# Reading a nanobody interface on a Clp R domain, one replacement at a time

The target is a bacterial Clp R domain-containing protein, and the sequence below may be one domain of it. The binder is a nanobody, a single antibody domain that usually grips its target through three loops, CDR1 to CDR3. Every effect on binding reported here comes from a computed judgement of the interface, not an experiment, and the structures are computed too.

Target sequence: MEQRVSLTPDARQAIEAGVQLCHRARLAIFTPEHLLAGALAVLGEGGAPGLPSPGTIEAALEMVHGTSDDPPADEVSFSPGARTVLDSLAVVLTRVGRDSLGARDLALGTIVSGEVTPMFFSALDTTKERLLAALAGGGPA

Starting nanobody: QVQLVESGGGLVQAEGSLRLSCLVSGDVLFQLYRGWYRQAPGKQREFVARISDGGRTAYADSVRGRFTISKDNSKKTLYLQMGSLQPEDTAVYYCRLNSQSEYWGQGTQVTVSS

Predicted starting complex, target first:
């Protein structure tokens, strides 16, 4: 079965934010950490309890993936891990009858995928469990 | 099945203009970029321009100021407006879609005569 969901505007913004984080670091690979970072950045706009600040997100990416002094890449490409997360999420949401995929779906799906290195959660000064709780519509743990 | 079909290539005199189009058919859910690359005889394929899904553009230095990339999402079409064309712009121009997979068009010939 082909993907039947469509991206909401905030999901598109989340992916774009991750792409721009790659460009700012002069890196060419869009990883599961970039996918989660972009989604958290969008969901945290306007101040969301329990979600990391934009500065914390970018610093955490830098800690895990570094930066580069190389000339900027022409394009950024999805890593195998990021492709796995996106493909699995689209299939799951289609199976459960969803017709749209939002930034919250990206964040939740990326966290539960097991594709995000544990160091990234530590660098965000949080835990997988605390982020999941914040994204479930609850306040801070 | 995703397909990319270019059009608008041809022969043009120096200082002339062309507009290339690329129709994207099929379902593409997660797009990073759409773009144009070109390959002159005996040279490596080189980057020309890209546009991200959010509309941010970048250009190779050799074409900045002369070429404009744009997209029309409702028509699923990518454009390259090429102005002030020079013989050095002669190449096969390829449409590219960078998504979960990487897709290329068949290419369209642009020939700029002096």
């Amino acid at each position: 079965m082909e993907q039947r969901v469509s991206l909401t505007p905030d999901a598109r913004q989340a992916i774009e934010a991750g792409v721009q984080l790659c460009h700012r670091a002069r890196l060419a690979i869009f990883t599961p950490e970039h996918l989660l970072a972009g989604a958290l950045a969008v969901l945290g706009e306007g101040g969301a309890p329990g979600l990391p600040s934009p500065g914390t997100i970018e610093a955490a990416l830098e800690m895990v993936h570094g930066t580069s002094d190389d000339p900027p890449a022409d394009e950024v490409s999805f890593s195998p891990g990021a492709r796995t997360v996106l493909d699995s999420l689209a299939v799951v949401l289609t199976r459960v009858g969803r017709d749209s995929l939002g930034a919250r779906d990206l964040a939740l799906g990326t966290i539960v995928s097991g594709e995000v290195t544990p160091m990234f959660f530590s660098a965000l000064d949080t835990t997988k469990e605390r982020l999941l709780a914040a994204l479930a519509g609850g306040g801070p743990a | 099945q995703v397909q990319l079909v270019e059009s608008g290539g041809g022969l043009v005199q120096a200082e002339g203009s062309l507009r290339l189009s690329c129709l994207v058919s099929g379902d593409v859910l997660f797009q990073l970029y759409r773009g144009w690359y070109r390959q002159a005889p005996g040279k490596q394929r080189e980057f020309v321009a890209r546009i991200s899904d959010g509309g941010r553009t970048a250009y190779a230095d050799s074409v900045r100021g002369r070429f404009t990339i744009s997209k029309d999402n409702s028509k699923k079409t990518l454009y390259l407006q090429m102005g002030s064309l020079q013989p050095e712009d002669t190449a096969v121009y390829y449409c590219r879609l960078n998504s979960q997979s990487e897709y290329w068009g068949q290419g369209t010939q642009v020939t700029v005569s002096s």

Residues are numbered sequentially along each chain, not by an antibody scheme.

In the starting model, CDR1 supplies most of the greasy contact. Nanobody L29 lies along target residues Q3 to L7, while F30 reaches L7, I15, F78, L86 and L101. Nanobody Y33 sits beside target V19, E75 and V76 and hydrogen-bonds to H23. CDR2 covers the target helix carrying R12 and E16: D53 forms a salt bridge with R12, R56 forms one with E16, and the backbone of G54 hydrogen-bonds to E16. R50 hydrogen-bonds to H23 and to the backbone of D74. In CDR3, R96 forms a salt bridge with target E75, N98 hydrogen-bonds around E75 to S77, and Q100 hydrogen-bonds to D87.

Each variant below is compared with the incumbent, the best design so far.

## 1. D53I

Problem: Position 53 is in CDR2, and the replacement trades a negative side chain for a greasy one. Assuming the D53I variant were built, would it beat the incumbent at binding the target?

Solution: Most likely, yes; the prediction is plainly better. D53 forms a salt bridge with target R12. I53 gives that up and lies against R12, I15 and E16 instead. A likely reason is that isoleucine offers the greasy I15 a better partner than a charged aspartate does. I53 is carried forward into the new incumbent.

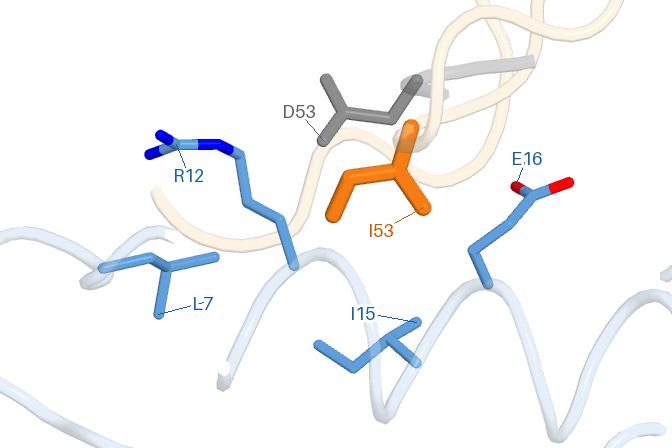
Close-up of D53I with target residues L7, R12, I15 and E16; the old side chain is gray, the new one orange and the target blue. Only one of the repeated predictions is pictured each time, with dashes for its possible hydrogen bonds; the text counts only contacts that most of the models share.

## 2. G54R

Problem: Next door in CDR2, G54 has no side chain at all, and arginine is long and positively charged. If G54R were made, would binding to the target suffer?

Solution: Yes, binding is predicted to suffer badly. In the incumbent, the backbone of G54 hydrogen-bonds to target E16. The variant has no modelled pose that can be trusted, so its new contacts cannot be read. Perhaps a side chain this large simply doesn't fit where glycine sits. G54 stays.

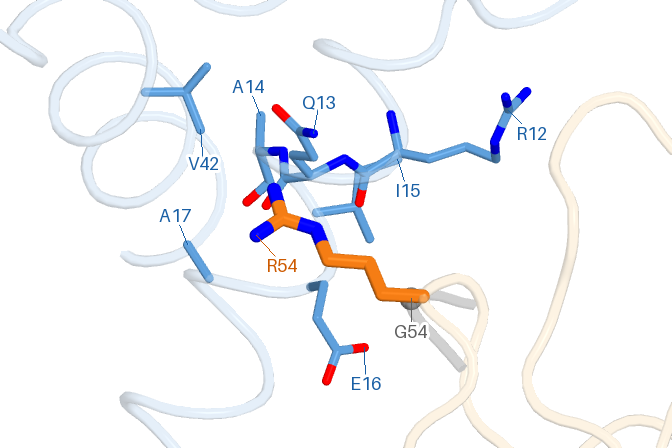
Close-up of G54R, laid onto the earlier design's pose, with target residues R12, Q13, A14, I15, E16, A17 and V42.

## 3. Y33H

Problem: Position 33 is in CDR1, where histidine would keep a ring but a smaller one. Does the Y33H variant bind the target less or more avidly than the incumbent?

Solution: Less avidly, according to the prediction, and by a plain margin. Y33 rests against target E75 and V76 and hydrogen-bonds to H23. H33 still touches E75 and V76 and gains a hydrogen bond to the backbone of V76, but the bond to H23 goes. Nearby, nanobody F30 loses its contact with I15. The smaller ring may fill this spot less well. Y33 stays.

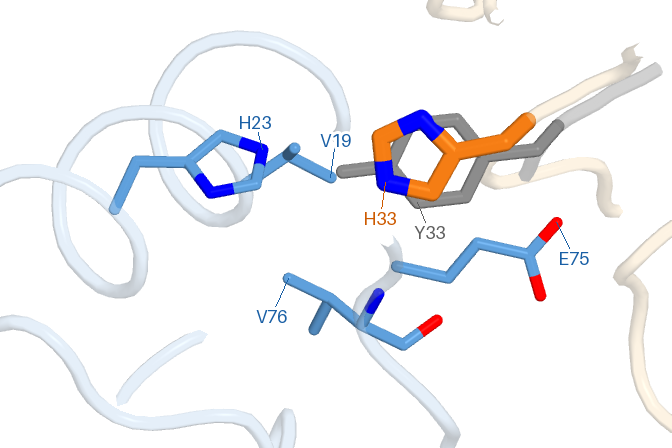
Close-up of Y33H with target residues V19, H23, E75 and V76.

## 4. Q100F

Problem: Position 100 is in CDR3, and here a polar side chain gives way to an aromatic one. Assuming the Q100F variant were built, would it beat the incumbent at binding the target?

Solution: Most likely, yes, by a plain predicted margin. Q100 hydrogen-bonds to target D87, touches R83 and makes a backbone hydrogen bond to R83. F100 loses those bonds but spreads over F78, R83, L86 and D87. The probable gain is greasy contact with F78 and L86. Elsewhere in the model, R50 now forms a salt bridge with E75, the backbone of G54 also bonds to Q13, and Y33 no longer bonds to H23. F100 joins I53 in the incumbent.

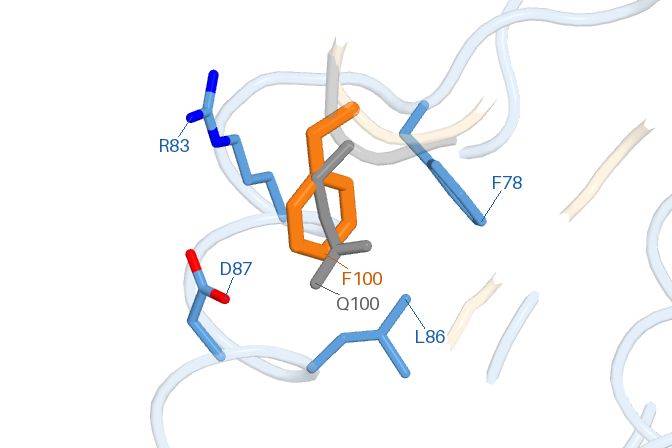
Close-up of Q100F with target residues F78, R83, L86 and D87.

## 5. S52T

Problem: Position 52 is in CDR2, and threonine keeps serine's hydroxyl while adding a methyl group. If S52T were made, would binding to the target suffer?

Solution: Yes, the prediction is plainly worse. Yet S52 hydrogen-bonds to target E16, and T52 does the same. The other changes are small and mixed: R50 gains a hydrogen bond to the backbone of D74, while contact with V76 passes from L32 to Y33. These contacts don't explain the drop. S52 stays.

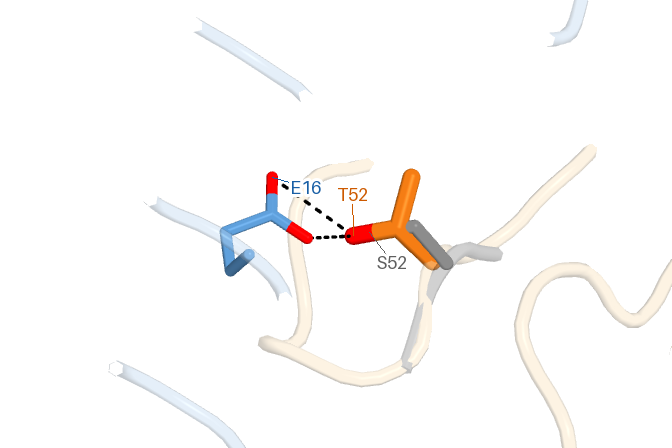
Close-up of S52T with target residue E16.

## 6. G54A

Problem: Back at position 54 in CDR2, alanine is the smallest side chain that can be added to a glycine. Does the G54A variant bind the target less or more avidly than the incumbent?

Solution: Less avidly, with a plain predicted loss. The backbone of G54 hydrogen-bonds to target Q13 and E16. A54 touches R12 and E16, but both hydrogen bonds are gone, and R56 loses its contact with Q20. Even one methyl group may be enough to disturb the close backbone approach. G54 stays.

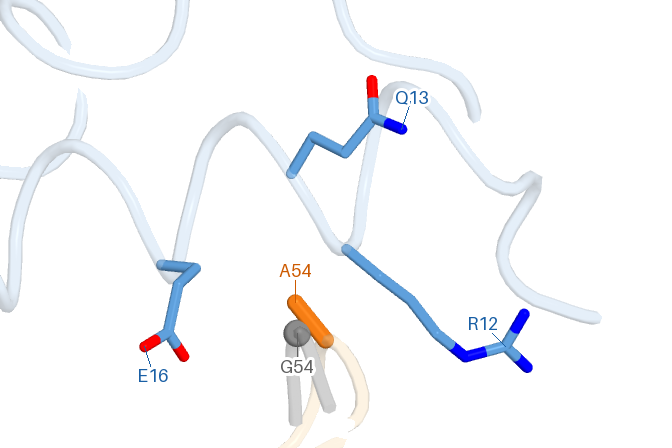
Close-up of G54A with target residues R12, Q13 and E16.

## 7. G54V

Problem: Valine at the same CDR2 position is bulkier and branched. Assuming the G54V variant were built, would it beat the incumbent at binding the target?

Solution: Probably not; it is predicted to fall far short. V54 rests against target R12 and E16, but the backbone hydrogen bonds that G54 makes to Q13 and E16 disappear. Around it, Y33 regains its bond to H23 but gives up the one to the V76 backbone, and R50 no longer lies against E75. The added greasy contact apparently doesn't repay the lost polar ones. G54 stays.

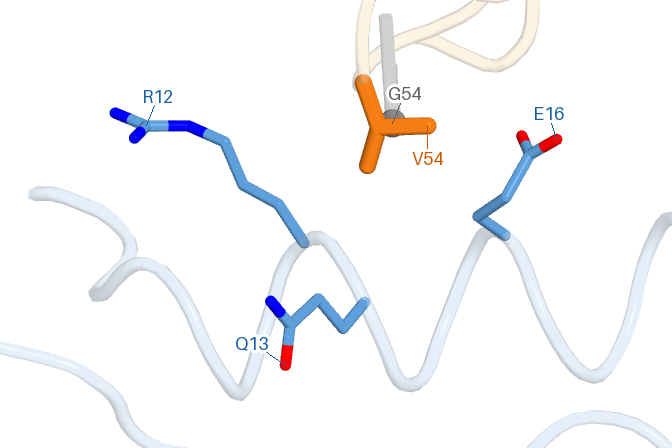
Close-up of G54V with target residues R12, Q13 and E16.

## 8. Y33W

Problem: In CDR1, tryptophan would put a larger aromatic system at position 33, without tyrosine's hydroxyl. If Y33W were made, would binding to the target suffer?

Solution: Yes, severely, by prediction. Y33 now lies against target E75 and hydrogen-bonds to the backbone of V76. W33 keeps the contact with E75 but loses that bond. The damage spreads: R50 gives up its salt bridge with E75, and the nanobody's own E102 ends up close to E75, negative beside negative. Tryptophan's bulk may be what unsettles the area. Y33 stays.

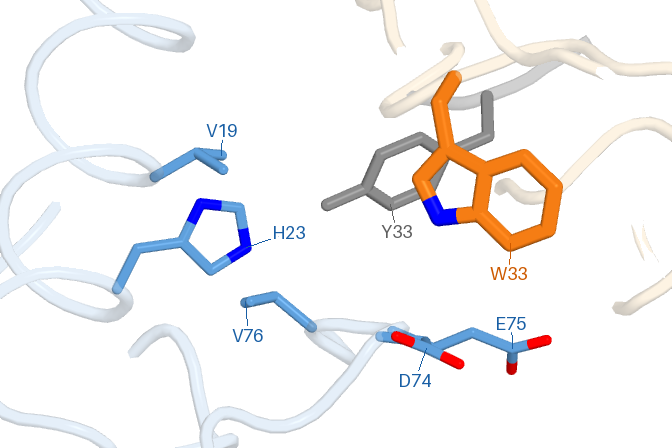
Close-up of Y33W with target residues V19, H23, D74, E75 and V76.

## 9. G54L

Problem: Leucine at position 54 in CDR2 is larger than valine, but branches further from the backbone. Does the G54L variant bind the target less or more avidly than the incumbent?

Solution: Less avidly, and the predicted loss is plain. L54 sits against target Q13 and E16 and retains the backbone hydrogen bond to E16, but not the one to Q13. F30 also loses I15, and Y33 loses its bond to the V76 backbone. Leucine's greasy surface probably gains little beside polar Q13 and charged E16. G54 stays.

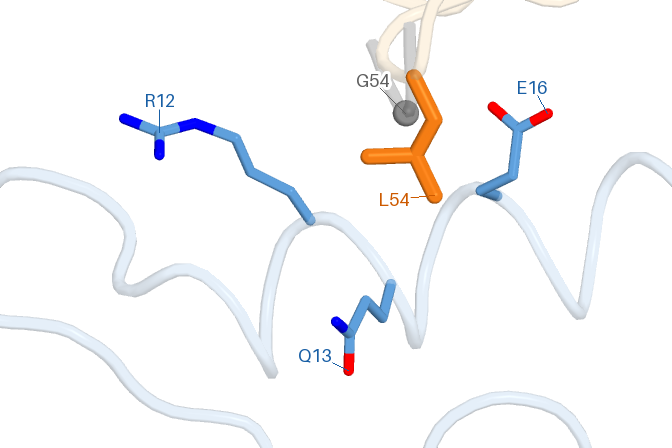
Close-up of G54L with target residues R12, Q13 and E16.

## 10. G54P

Problem: Proline at position 54 would stiffen CDR2 and leave the backbone there without its N–H group. Assuming the G54P variant were built, would it beat the incumbent at binding the target?

Solution: Probably not; the prediction is far worse. P54 touches target E16, while both backbone hydrogen bonds, to Q13 and E16, vanish. F30 also loses contact with I15 and F78. A rigid residue that cannot offer a backbone N–H seems a poor match for a spot that relies on backbone bonding. G54 stays.

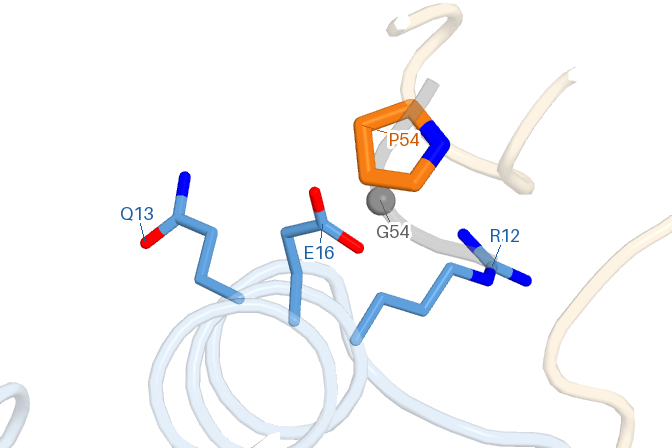
Close-up of G54P with target residues R12, Q13 and E16.

## 11. N98K

Problem: Position 98 is in CDR3, and the replacement swaps a neutral polar side chain for a longer, positive one. If N98K were made, would binding to the target suffer?

Solution: No, binding is predicted to improve plainly. N98 has a single hydrogen bond to target E75. K98 forms a salt bridge with E75, hydrogen-bonds to S77 and to the backbone of V76, and rests against S77. Opposite charges facing each other are the likely benefit. K98 is carried forward with I53 and F100.

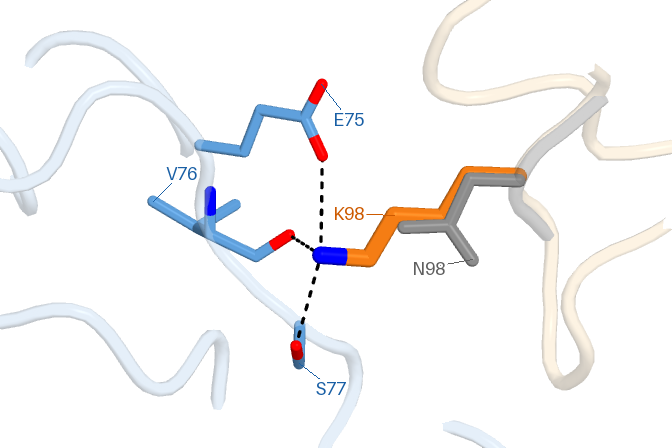
Close-up of N98K with target residues E75, V76 and S77.

## 12. F100E

Problem: At position 100 in CDR3, glutamate would put a negative charge where the incumbent has an aromatic ring. Does the F100E variant bind the target less or more avidly than the incumbent?

Solution: Less avidly, by a plain predicted margin. F100 covers target F78, R83, L86 and D87, whereas E100 touches only R83, with no salt bridge in the model. The loss of greasy contact with F78 and L86 is the probable cause. F100 stays.

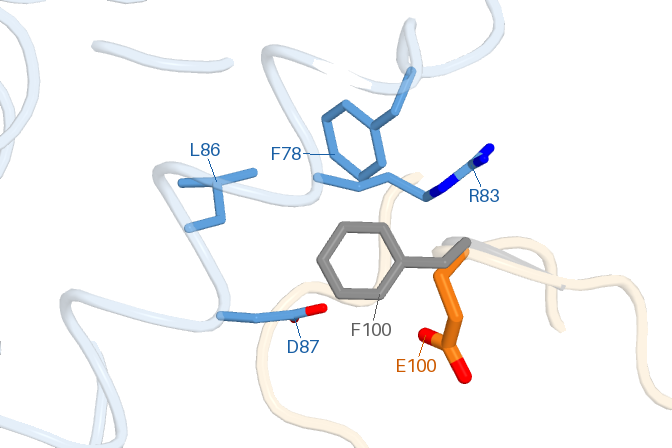
Close-up of F100E with target residues F78, R83, L86 and D87.

## 13. R50P

Problem: Position 50 is in CDR2, and proline would remove a long positive side chain. Assuming the R50P variant were built, would it beat the incumbent at binding the target?

Solution: Probably not; it is predicted to fall far short. R50 lies against target E75 and forms a salt bridge with it. P50 has no lasting contact with the target. Losing a positive partner for E75 is the likeliest reason, though proline may also disturb the loop. R50 stays.

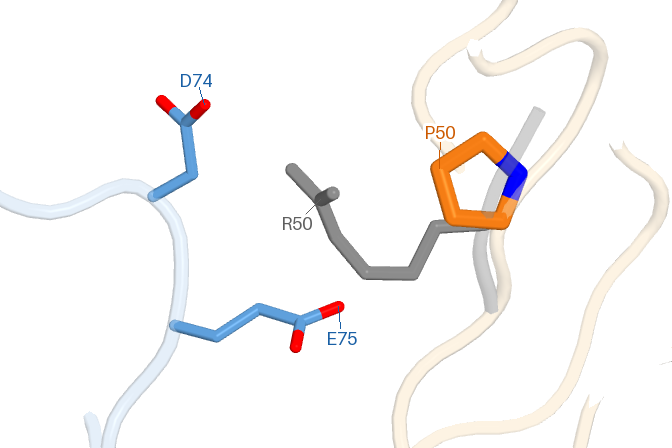
Close-up of R50P with target residues D74 and E75.

## 14. Y33H, on the newer incumbent

Problem: The CDR1 swap from tyrosine to histidine returns, now alongside I53, F100 and K98. If Y33H were made, would binding to the target suffer?

Solution: Yes, the prediction is again plainly worse. This time H33 matches Y33 contact for contact: both rest against target E75 and hydrogen-bond to the backbone of V76. The one listed change, nanobody K71 moving away from like-charged R12, should if anything help. The contacts therefore don't account for the loss. Y33 stays.

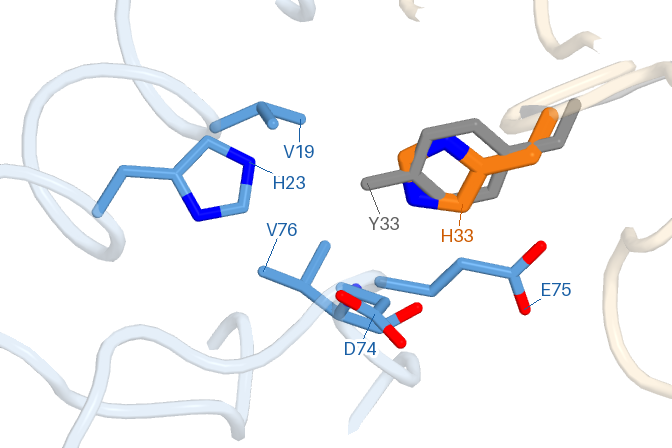
Close-up of Y33H on the newer incumbent, with target residues V19, H23, D74, E75 and V76.

## 15. Y33D

Problem: Aspartate at position 33 in CDR1 is small and negative, with no ring. Does the Y33D variant bind the target less or more avidly than the incumbent?

Solution: Far less avidly, by prediction. Y33's contact with target E75 and its hydrogen bond to the V76 backbone both go, and D33 has no lasting contact to replace them. R56 also stops resting against E16. A negative side chain near negative E75 is probably unwelcome. Y33 stays.

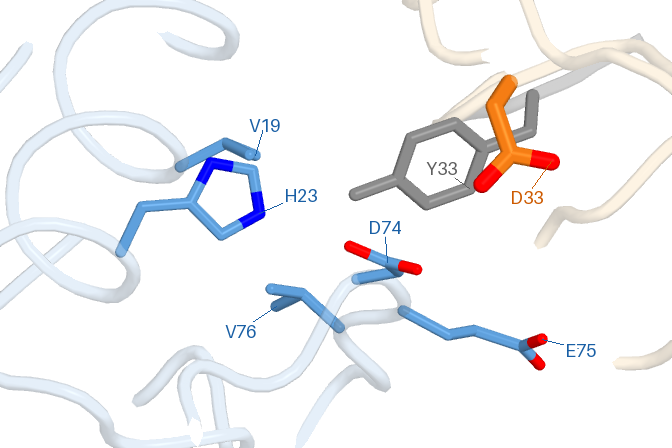
Close-up of Y33D with target residues V19, H23, D74, E75 and V76.

## 16. Y33L

Problem: Leucine at the same CDR1 position is greasy, but has neither ring nor hydroxyl. Assuming the Y33L variant were built, would it beat the incumbent at binding the target?

Solution: Probably not; it is predicted to do far worse. L33 still touches target E75 but cannot make the hydrogen bond to the V76 backbone, and R50 loses its salt bridge with E75. A purely greasy side chain is likely a poor neighbour for a charged glutamate. Y33 stays.

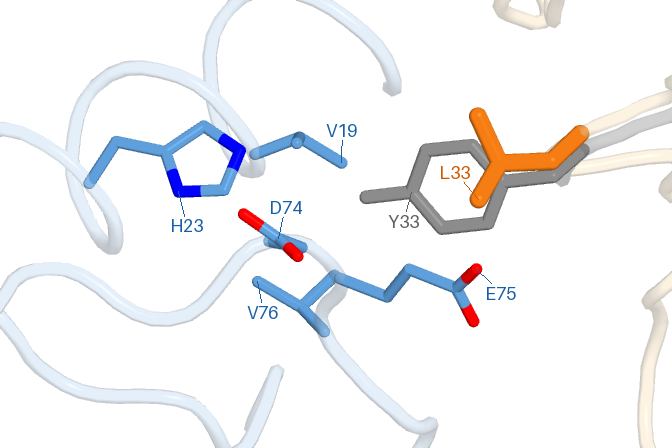
Close-up of Y33L with target residues V19, H23, D74, E75 and V76.

## 17. R56K

Problem: Position 56 is in CDR2, and lysine keeps arginine's positive charge on a different head group. If R56K were made, would binding to the target suffer?

Solution: No, it is predicted to hold about steady. R56 lies against target E16 and Q20 and forms a salt bridge with E16. K56 keeps both neighbours, though the salt bridge no longer appears. The retained charge and contact may be enough. With no gain to show, the variant isn't adopted, and R56 stays.

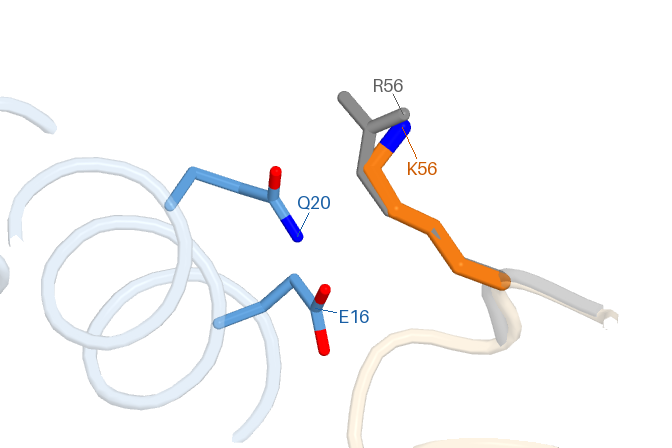
Close-up of R56K with target residues E16 and Q20.

## The design after the last trial

The overall best carries D53I + Q100F + N98K and is predicted to bind far better than the starting design.

Final nanobody: QVQLVESGGGLVQAEGSLRLSCLVSGDVLFQLYRGWYRQAPGKQREFVARISIGGRTAYADSVRGRFTISKDNSKKTLYLQMGSLQPEDTAVYYCRLKSFSEYWGQGTQVTVSS

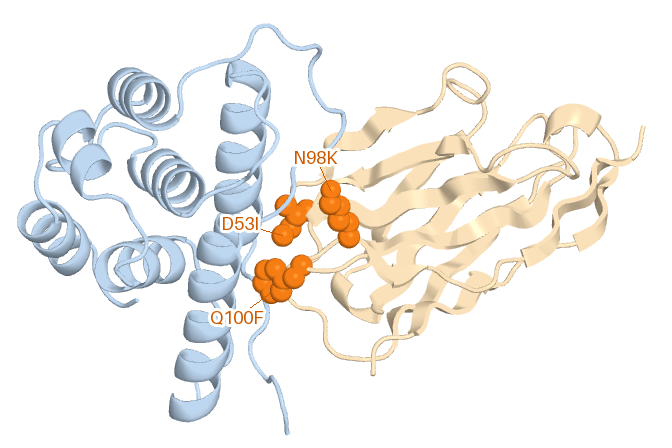
The whole final complex, with the target pale blue, the nanobody pale orange and the side chains that differ from the start shown as orange spheres.

## What this target wants from a binder

The predictions favor greasy side chains over the target's greasy patches. Position 100 wants an aromatic ring over F78 and L86: phenylalanine beats both glutamine and glutamate there. Position 53 favors isoleucine beside I15 over aspartate, even at the cost of a salt bridge. L29 and F30 appear to serve the same purpose, but no trial tests them.

Target E75 calls for positive charge. Lysine at 98 is favored over asparagine, and arginine at 50 over proline, the only alternative tried. R96 also pairs with E75, again untested. At 56, beside E16, arginine and lysine look interchangeable.

Two positions are demanding. Position 54 favors glycine over arginine, alanine, valine, leucine and proline, most likely because its backbone works so close to Q13 and E16. Position 33 favors tyrosine, a ring with a hydroxyl, over histidine, tryptophan, aspartate and leucine, although the contacts don't fully explain histidine's loss. Serine at 52 is favored over threonine, for reasons the model leaves unclear.

What to avoid, then, is any side chain at 54, a negative charge at 33 near E75 or at 100, and the loss of the positive charge at 50.